Q: The target is a toxin from the Bacteroidota/Chlorobiota group, or possibly one domain of it: MAEYKLTNKAVEDISKIWDYTFEVWSENQADKYYDELISNCQEIAENPDLRKSYEGISKQLLGMKANRHIIFYRTLSESYVEITRILHERMDLKKRITE

The starting binder is a nanobody: QVQLVESGGGLVQAGGSLRLSCAASGFTFGRSMLGWYRQAPGKQRELVAAIIARRLKYYADFVEGRFTISRGNAKNTVYLQMNSLSVEDTAVYYCATFYVRSPYSDEYYWGQGTQVTVSS

Here is the predicted structure of the unmutated complex.
């Protein structure tokens, strides 16, 4: 079974996204977007090789765009991925990932 | 200004329990993640548990159902109930929160930490 895990920073990222969405839209919209991000993480685990390379930022880094965010990850094994960050596309991605 | 004060650490025998408390002031509690992190000597600080969206709870894999994060009645207090402690849980435990000003900027706040020591 394909699985994923979130790094500490990815947990923080998704929490910040929820908080902002709640502030701007509503609790229902924040919950919906949270669920969408989690679903995308599972989709990544199931098809990890079909995504864009971000090797210009970090070695072996891959990403999938989800609305206005990019879910960054790397493969740990054939059926297991690590979600490293979930960052807004307008952030300085290289700076945030190499922090 | 935001201040976080942890308490409840101490020395406990393996298999025992501790309850950590975090009191937050200077900021309206309830919008930002409030979580517990730990740092053992020579290791990186790692997330233990968090409350997301004031009610959604996240636990690191190593917790394995032994810890419970909860909010206090006063809303500005967060607890970490730690059961079935082992030597590997020995660390300084920190509570933390953040404030999000926009979709791409935020500010992080940390407590001073409370020592948890588990003896065999």
């Amino acid at each position: 079974m394909a699985e994923y895990k979130l790094t500490n920073k990815a947990v923080e990222d998704i929490s910040k996204i929820w908080d902002y969405t709640f502030e701007v839209w509503s609790e229902n919209q924040a919950d919906k977007y949270y669920d969408e991000l989690i679903s995308n993480c599972q989709e990544i685990a199931e098809n990890p090789d079909l995504r864009k390379s971000y090797e210009g930022i970090s070695k072996q880094l891959l990403g999938m765009k989800a609305n206005r965010h990019i879910i960054f990850y790397r493969t740990l094994s054939e059926s297991y991925v690590e979600i490293t960050r979930i960052l807004h596309e307008r952030m300085d991605l290289k700076k945030r990932i190499t922090e | 200004q935001v201040q976080l004060v942890e308490s409840g650490g101490g020395l406990v025998q393996a298999g025992g329990s501790l309850r950590l408390s975090c009191a937050a002031s200077g900021f309206t509690f309830g919008r930002s993640m409030l979580g517990w992190y730990r740092q053992a000597p020579g290791k990186q600080r790692e997330l233990v548990a968090a409350i997301i969206a004031r009610r959604l709870k996240y636990y690191a894999d190593f917790v394995e159902g032994r810890f419970t994060i909860s909010r206090g009645n006063a809303k500005n207090t967060v607890y970490l109930q730690m059961n079935s402690l082992s030597v590997e849980d020995t660390a300084v435990y920190y509570c933390a929160t953040f404030y999000v000003r926009s979709p791409y900027s935020d500010e992080y706040y940390w407590g001073q930490g409370t020592q948890v020591t588990v003896s065999s």

Where do they meet?

A: On a mostly helical face of the toxin. Numbering each chain sequentially, the binder's CDR1 lies by target S15 and E23, CDR2 by V11, S15, W18 and D31, and CDR3 along E12 to Y20 and out to H88, M91 and R96. Framework residues meet target N8, V11 and E12. All structures and outcomes here are computed predictions, with no experimental measurement behind them.

Q: With that nanobody as the template, what does A53F/V100N do?

A: The modelled interface deteriorates. In the template, binder A53 in CDR2 rests against target W18, and V100 in CDR3 against target K16 and D19. The variant cannot be placed reliably, so its contacts are unknown. Phenylalanine may crowd the tryptophan, or polar asparagine may replace valine's packing poorly.

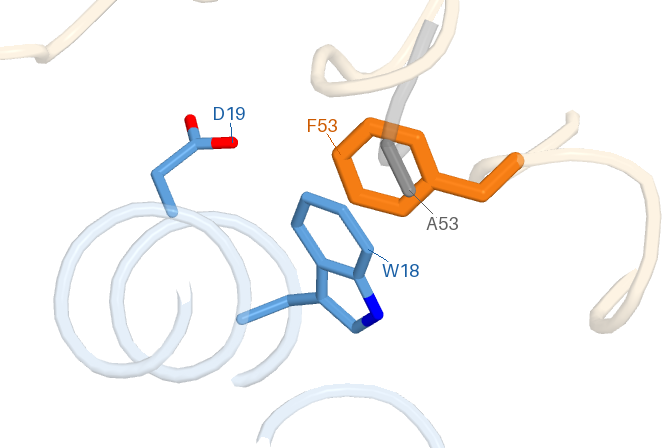
A53F beside target W18 and D19, with the old side chain gray, the new one orange and target residues blue. Dashes in these pictures mark polar contacts in a single prediction; a bond that most other predictions lack is treated as absent in the text.

Q: What about R31P/I52S?

A: It is inferior by the score, and its pose is uncertain. Proline in CDR1 cannot keep the salt bridge from binder R31 to target E23, while serine offers less nonpolar surface where binder I52 meets target S15. Either loss could matter.

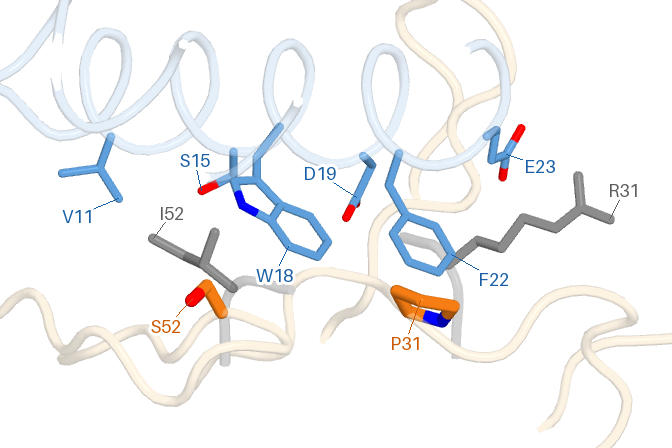
R31P/I52S with target V11, S15, W18, D19, F22 and E23.

Q: How does F98D/R101K, in CDR3, fare?

A: The modelled interface deteriorates, with no dependable pose. Binder F98 lies against target S15 and K16, whereas R101 only grazes target Y20. Trading an aromatic ring for a carboxylate near target E12 and D19 seems the harsher change, but the edits are not separated.

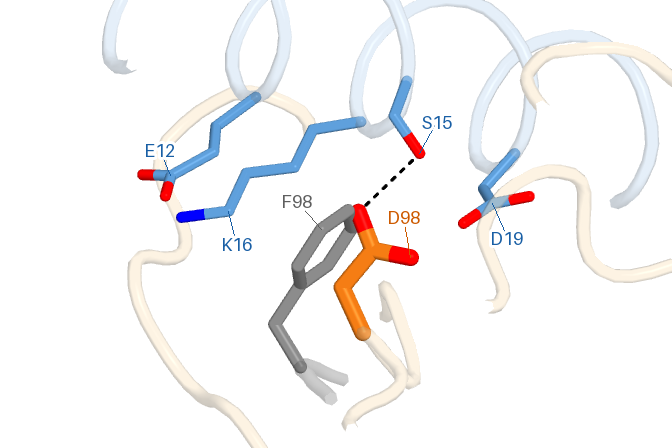
F98D among target E12, S15, K16 and D19.

Q: And S32E/I52T?

A: This variant is inferior by the score too. Binder S32 in CDR1 just brushes target D19, so glutamate could bring like charges together, and threonine trims the side chain covering target S15. Both are inferences, as the variant's placement is unreliable.

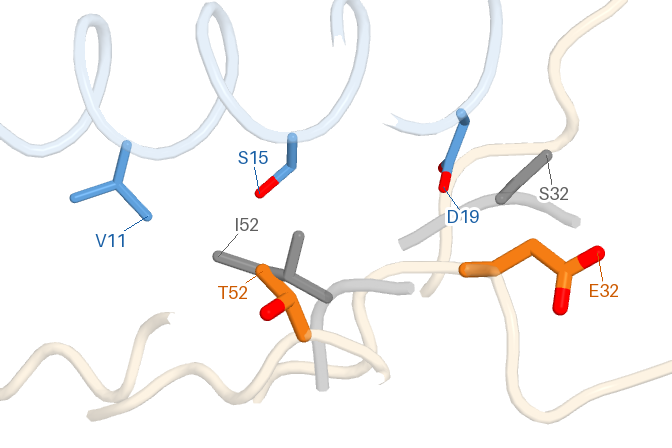
S32E/I52T near target V11, S15 and D19.

Q: What happens with A53L/Y104N?

A: Again the modelled interface deteriorates, and the new contacts are unresolved. Binder Y104 in CDR3 leans on target H88 and M91 and has a backbone hydrogen bond with target R96. Asparagine may be too small and polar for that patch, or leucine too bulky beside target W18.

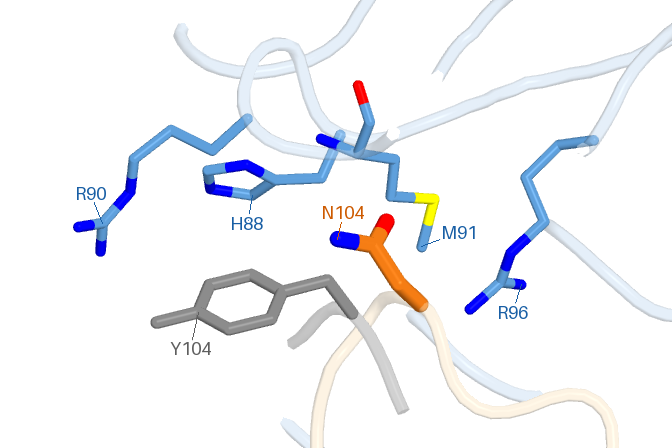
Y104N, overlaid on the template's pose, with target H88, R90, M91 and R96.

Q: What does R54A/Y104I give?

A: It is about level by the score, so the template stays. Binder R54 in CDR2 gives up only a glancing touch on target F22. Binder I104 loses target H88 but keeps M91 and the backbone bond with R96, and binder Y108 gains a hydrogen bond to target K16. An aromatic ring at 104 appears dispensable here.

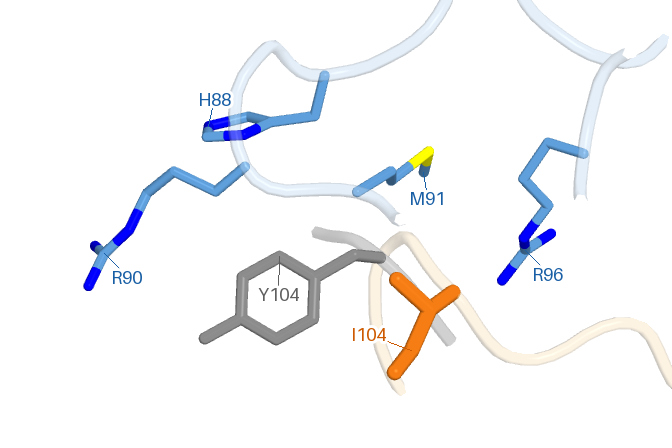
Y104I beside target H88, R90, M91 and R96.

Q: And S102A alone?

A: The score hardly moves, and the edit is not kept. Binder S102 in CDR3 only skims target Y20, suggesting that its hydroxyl contributes little, though the variant's pose is too uncertain to confirm this.

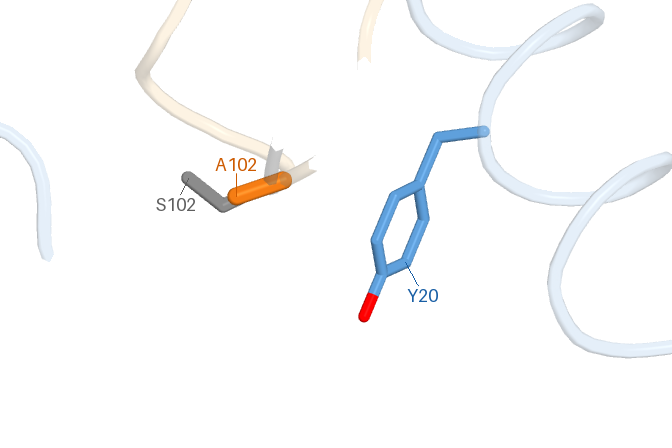
S102A next to target Y20.

Q: How about S32H/D106E?

A: The modelled interface holds steady, leaving the template as it is. Binder H32 gains a hydrogen bond to target D19, with no evident net benefit. In CDR3, E106 preserves the packing and salt bridge that D106 makes with target K16, so either acid seems to serve.

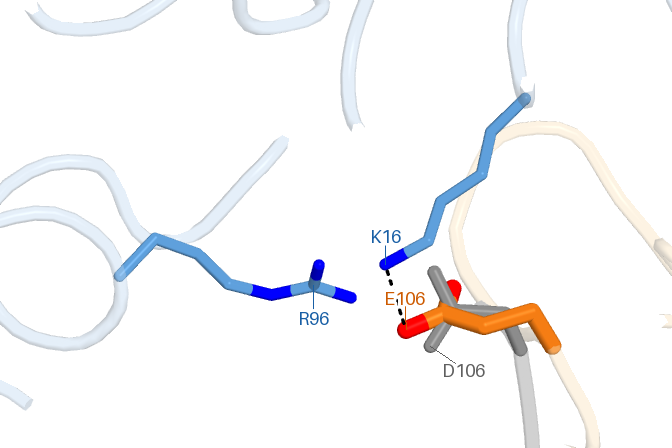
D106E with target K16 and R96.

Q: What comes of M33L/P103E?

A: The modelled interface improves, and this variant becomes the template. Binder L33 in CDR1 sits against target S15, as methionine does. In CDR3, E103 retains proline's contact with target Y20, reaches target H88 and hydrogen bonds to target H69. A flexible carboxylate plausibly suits those histidines, although the two edits share the result.

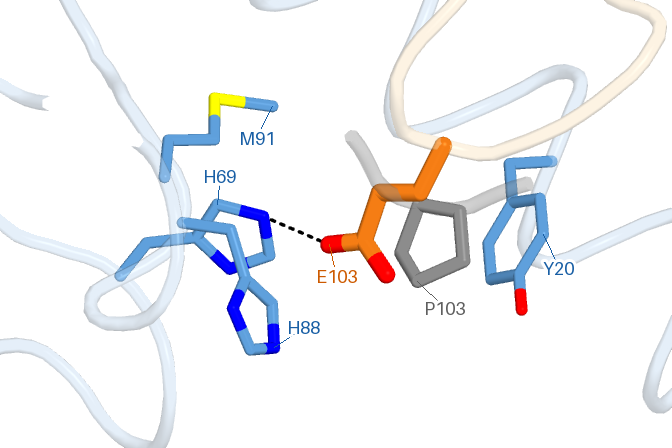
P103E among target Y20, H69, H88 and M91.

Q: On that template, what does Y99F/Y104H do?

A: It roughly ties by the score and is set aside. Neither residue at binder position 99 touches the target consistently. Binder H104 keeps target M91 and adds H88 but loses the backbone bond with R96, while binder I52 slips off target S15. These changes may offset each other.

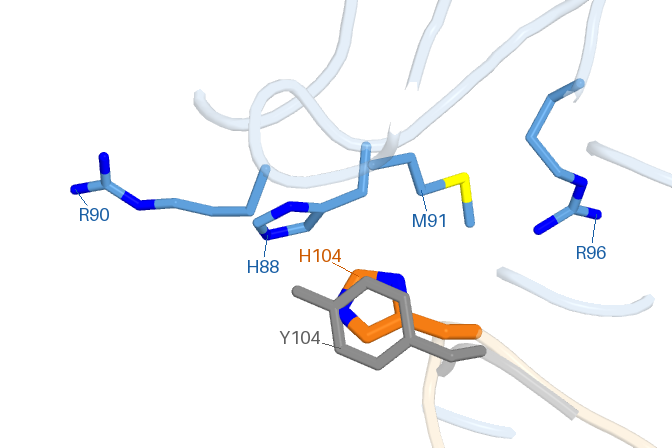
Y104H near target H88, R90, M91 and R96.

Q: And I52V?

A: The modelled interface is no better or worse, so I52 stays. The shorter valine exchanges target V11 and S15 for Y34, while binder E103 gains a hydrogen bond to target H88 and binder Y104 settles against that histidine. A slightly smaller nonpolar side chain seems tolerated.

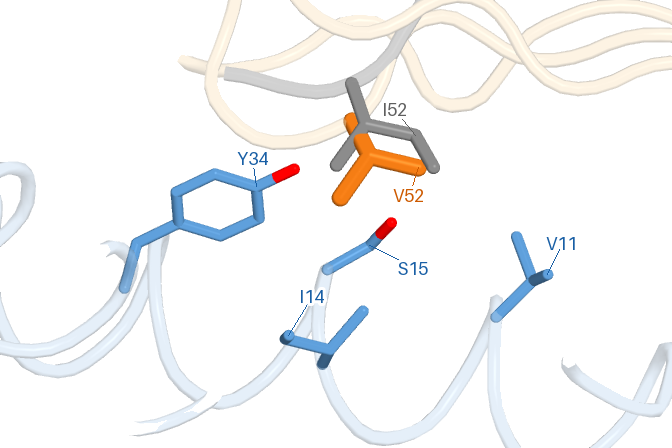
I52V with target V11, I14, S15 and Y34.

Q: What is the effect of L56K/Y108W?

A: The variant is superior by the score, and both edits carry forward. Binder K56 in CDR2 lies against target Y34 just as leucine does. In CDR3, W108 still covers target E12 and K16 but lacks tyrosine's hydrogen bonds to them. Binder F98 now also reaches target D19, and binder Y104 meets target H88 and R90, while binder E103 loses its packing against H88. Broader packing may outweigh the lost bonds, but neither edit is tested alone.

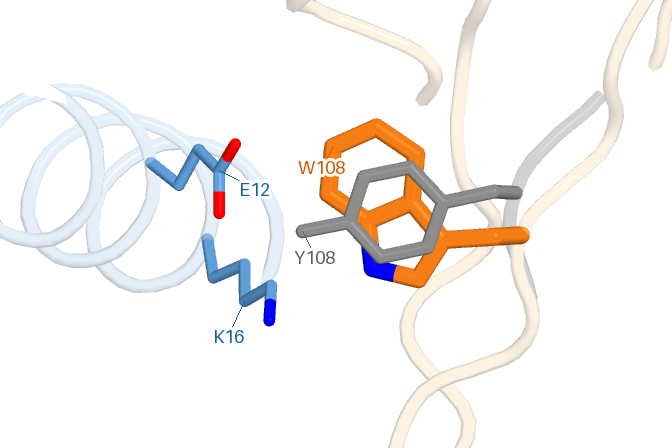
Y108W beside target E12 and K16.

Q: How does R54I/Y58I, in CDR2, compare?

A: The modelled interface deteriorates sharply. In this template binder R54 lies across target W18 and F22, whereas I54 finds no lasting partner. Binder I58 still meets target V11, but binder I52 loses that residue and S32 loses target W18 and its backbone bond with D19. New contacts from binder R31 to target F22 and binder E103 to target H88 do not compensate. Arginine's reach, tyrosine's ring or both may be missed.

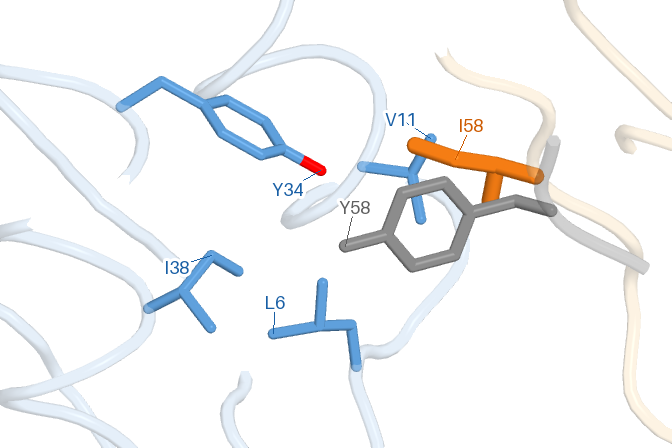
Y58I among target L6, V11, Y34 and I38.

Q: What about L33M, which restores the starting residue?

A: The modelled interface improves, giving a new template. Binder M33 touches target S15 alone, where leucine also touches E12, so the local contacts do not explain it. Elsewhere, binder R55 gains a salt bridge to target E27, R31 meets target F22 and E103 hydrogen bonds to target H88, though binder S32 loses target W18 and D19. Flexible methionine may let the loops settle differently. This also hints that P103E drove the gain of M33L/P103E.

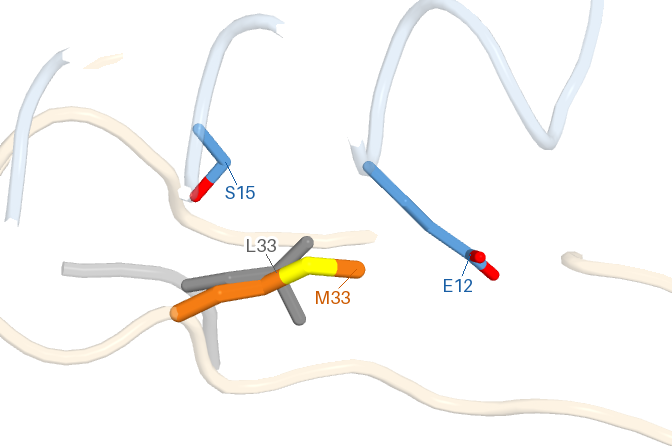
L33M next to target E12 and S15.

Q: And R54A/D106L?

A: It is far inferior by the score. Binder A54 loses arginine's packing with target W18 and F22 and its salt bridge to E27. Binder L106 still touches target K16 but cannot pair with its charge. Contacts also lapse from binder I52, A53 and V100 to target V11, Y34 and K16, respectively. R54A/Y104I is neutral on the starting template, where the arginine is scarcely engaged, so the cost here may reflect its larger role, the missing acid at 106, or both.

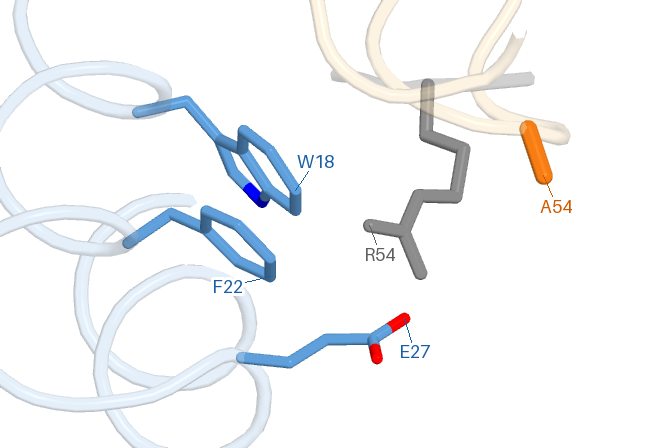
R54A with target W18, F22 and E27.

Q: What does M33Y/Y58W do?

A: The modelled interface improves, and both edits are kept. Binder Y33 and W58 retain their predecessors' partners, target S15 and V11 respectively. Binder I52 shifts from target V11 to Y34, binder D61 loses a salt bridge to target K5, and binder E103 stops packing against target H88. The contacts offer no clear explanation, though larger rings may cover the same sites more fully.

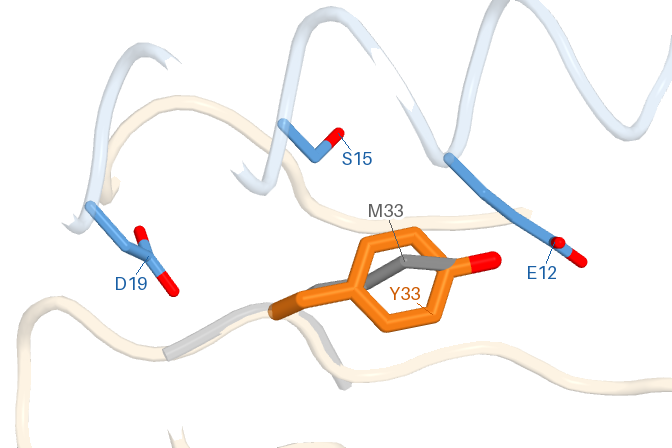
M33Y near target E12, S15 and D19.

Q: Which design ranks highest overall?

A: That last variant, which differs from the start by M33Y/L56K/Y58W/P103E/Y108W. It is far superior to the start by the score, and its interface is predicted with confidence.

Its sequence is: QVQLVESGGGLVQAGGSLRLSCAASGFTFGRSYLGWYRQAPGKQRELVAAIIARRKKWYADFVEGRFTISRGNAKNTVYLQMNSLSVEDTAVYYCATFYVRSEYSDEWYWGQGTQVTVSS

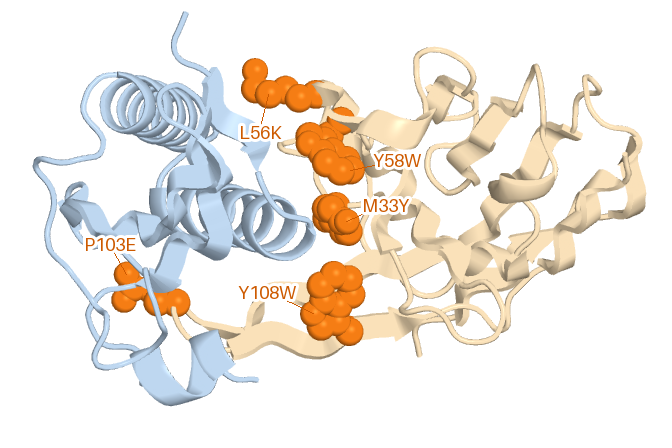
The final complex, with the target pale blue, the binder pale orange and side chains that differ from the start as orange spheres.

Q: So what does this target want from a binder?

A: The predictions favor broad packing along the target helix from V11 to Y20: aromatic side chains at binder positions 33, 58, 98 and 108, supported by nonpolar ones at 47, 52 and 100. They also favor keeping a small residue at 53 beside target W18, and a ring or sizeable nonpolar group at 104 against target M91.

Around that core they favor complementary polar partners. Binder R31 pairs with target E23, binder R54 and R55 with target E27, an acid at 106 with target K16, binder E103 with target H88, and framework Y37 with target E12.

They disfavor variants that put small polar or acidic residues at 52, 98 or 100, add bulk at 53, or strip an engaged R54 together with the ring at 58 or the acid at 106. Most of these edits come in pairs, so the preference at any single position remains an inference.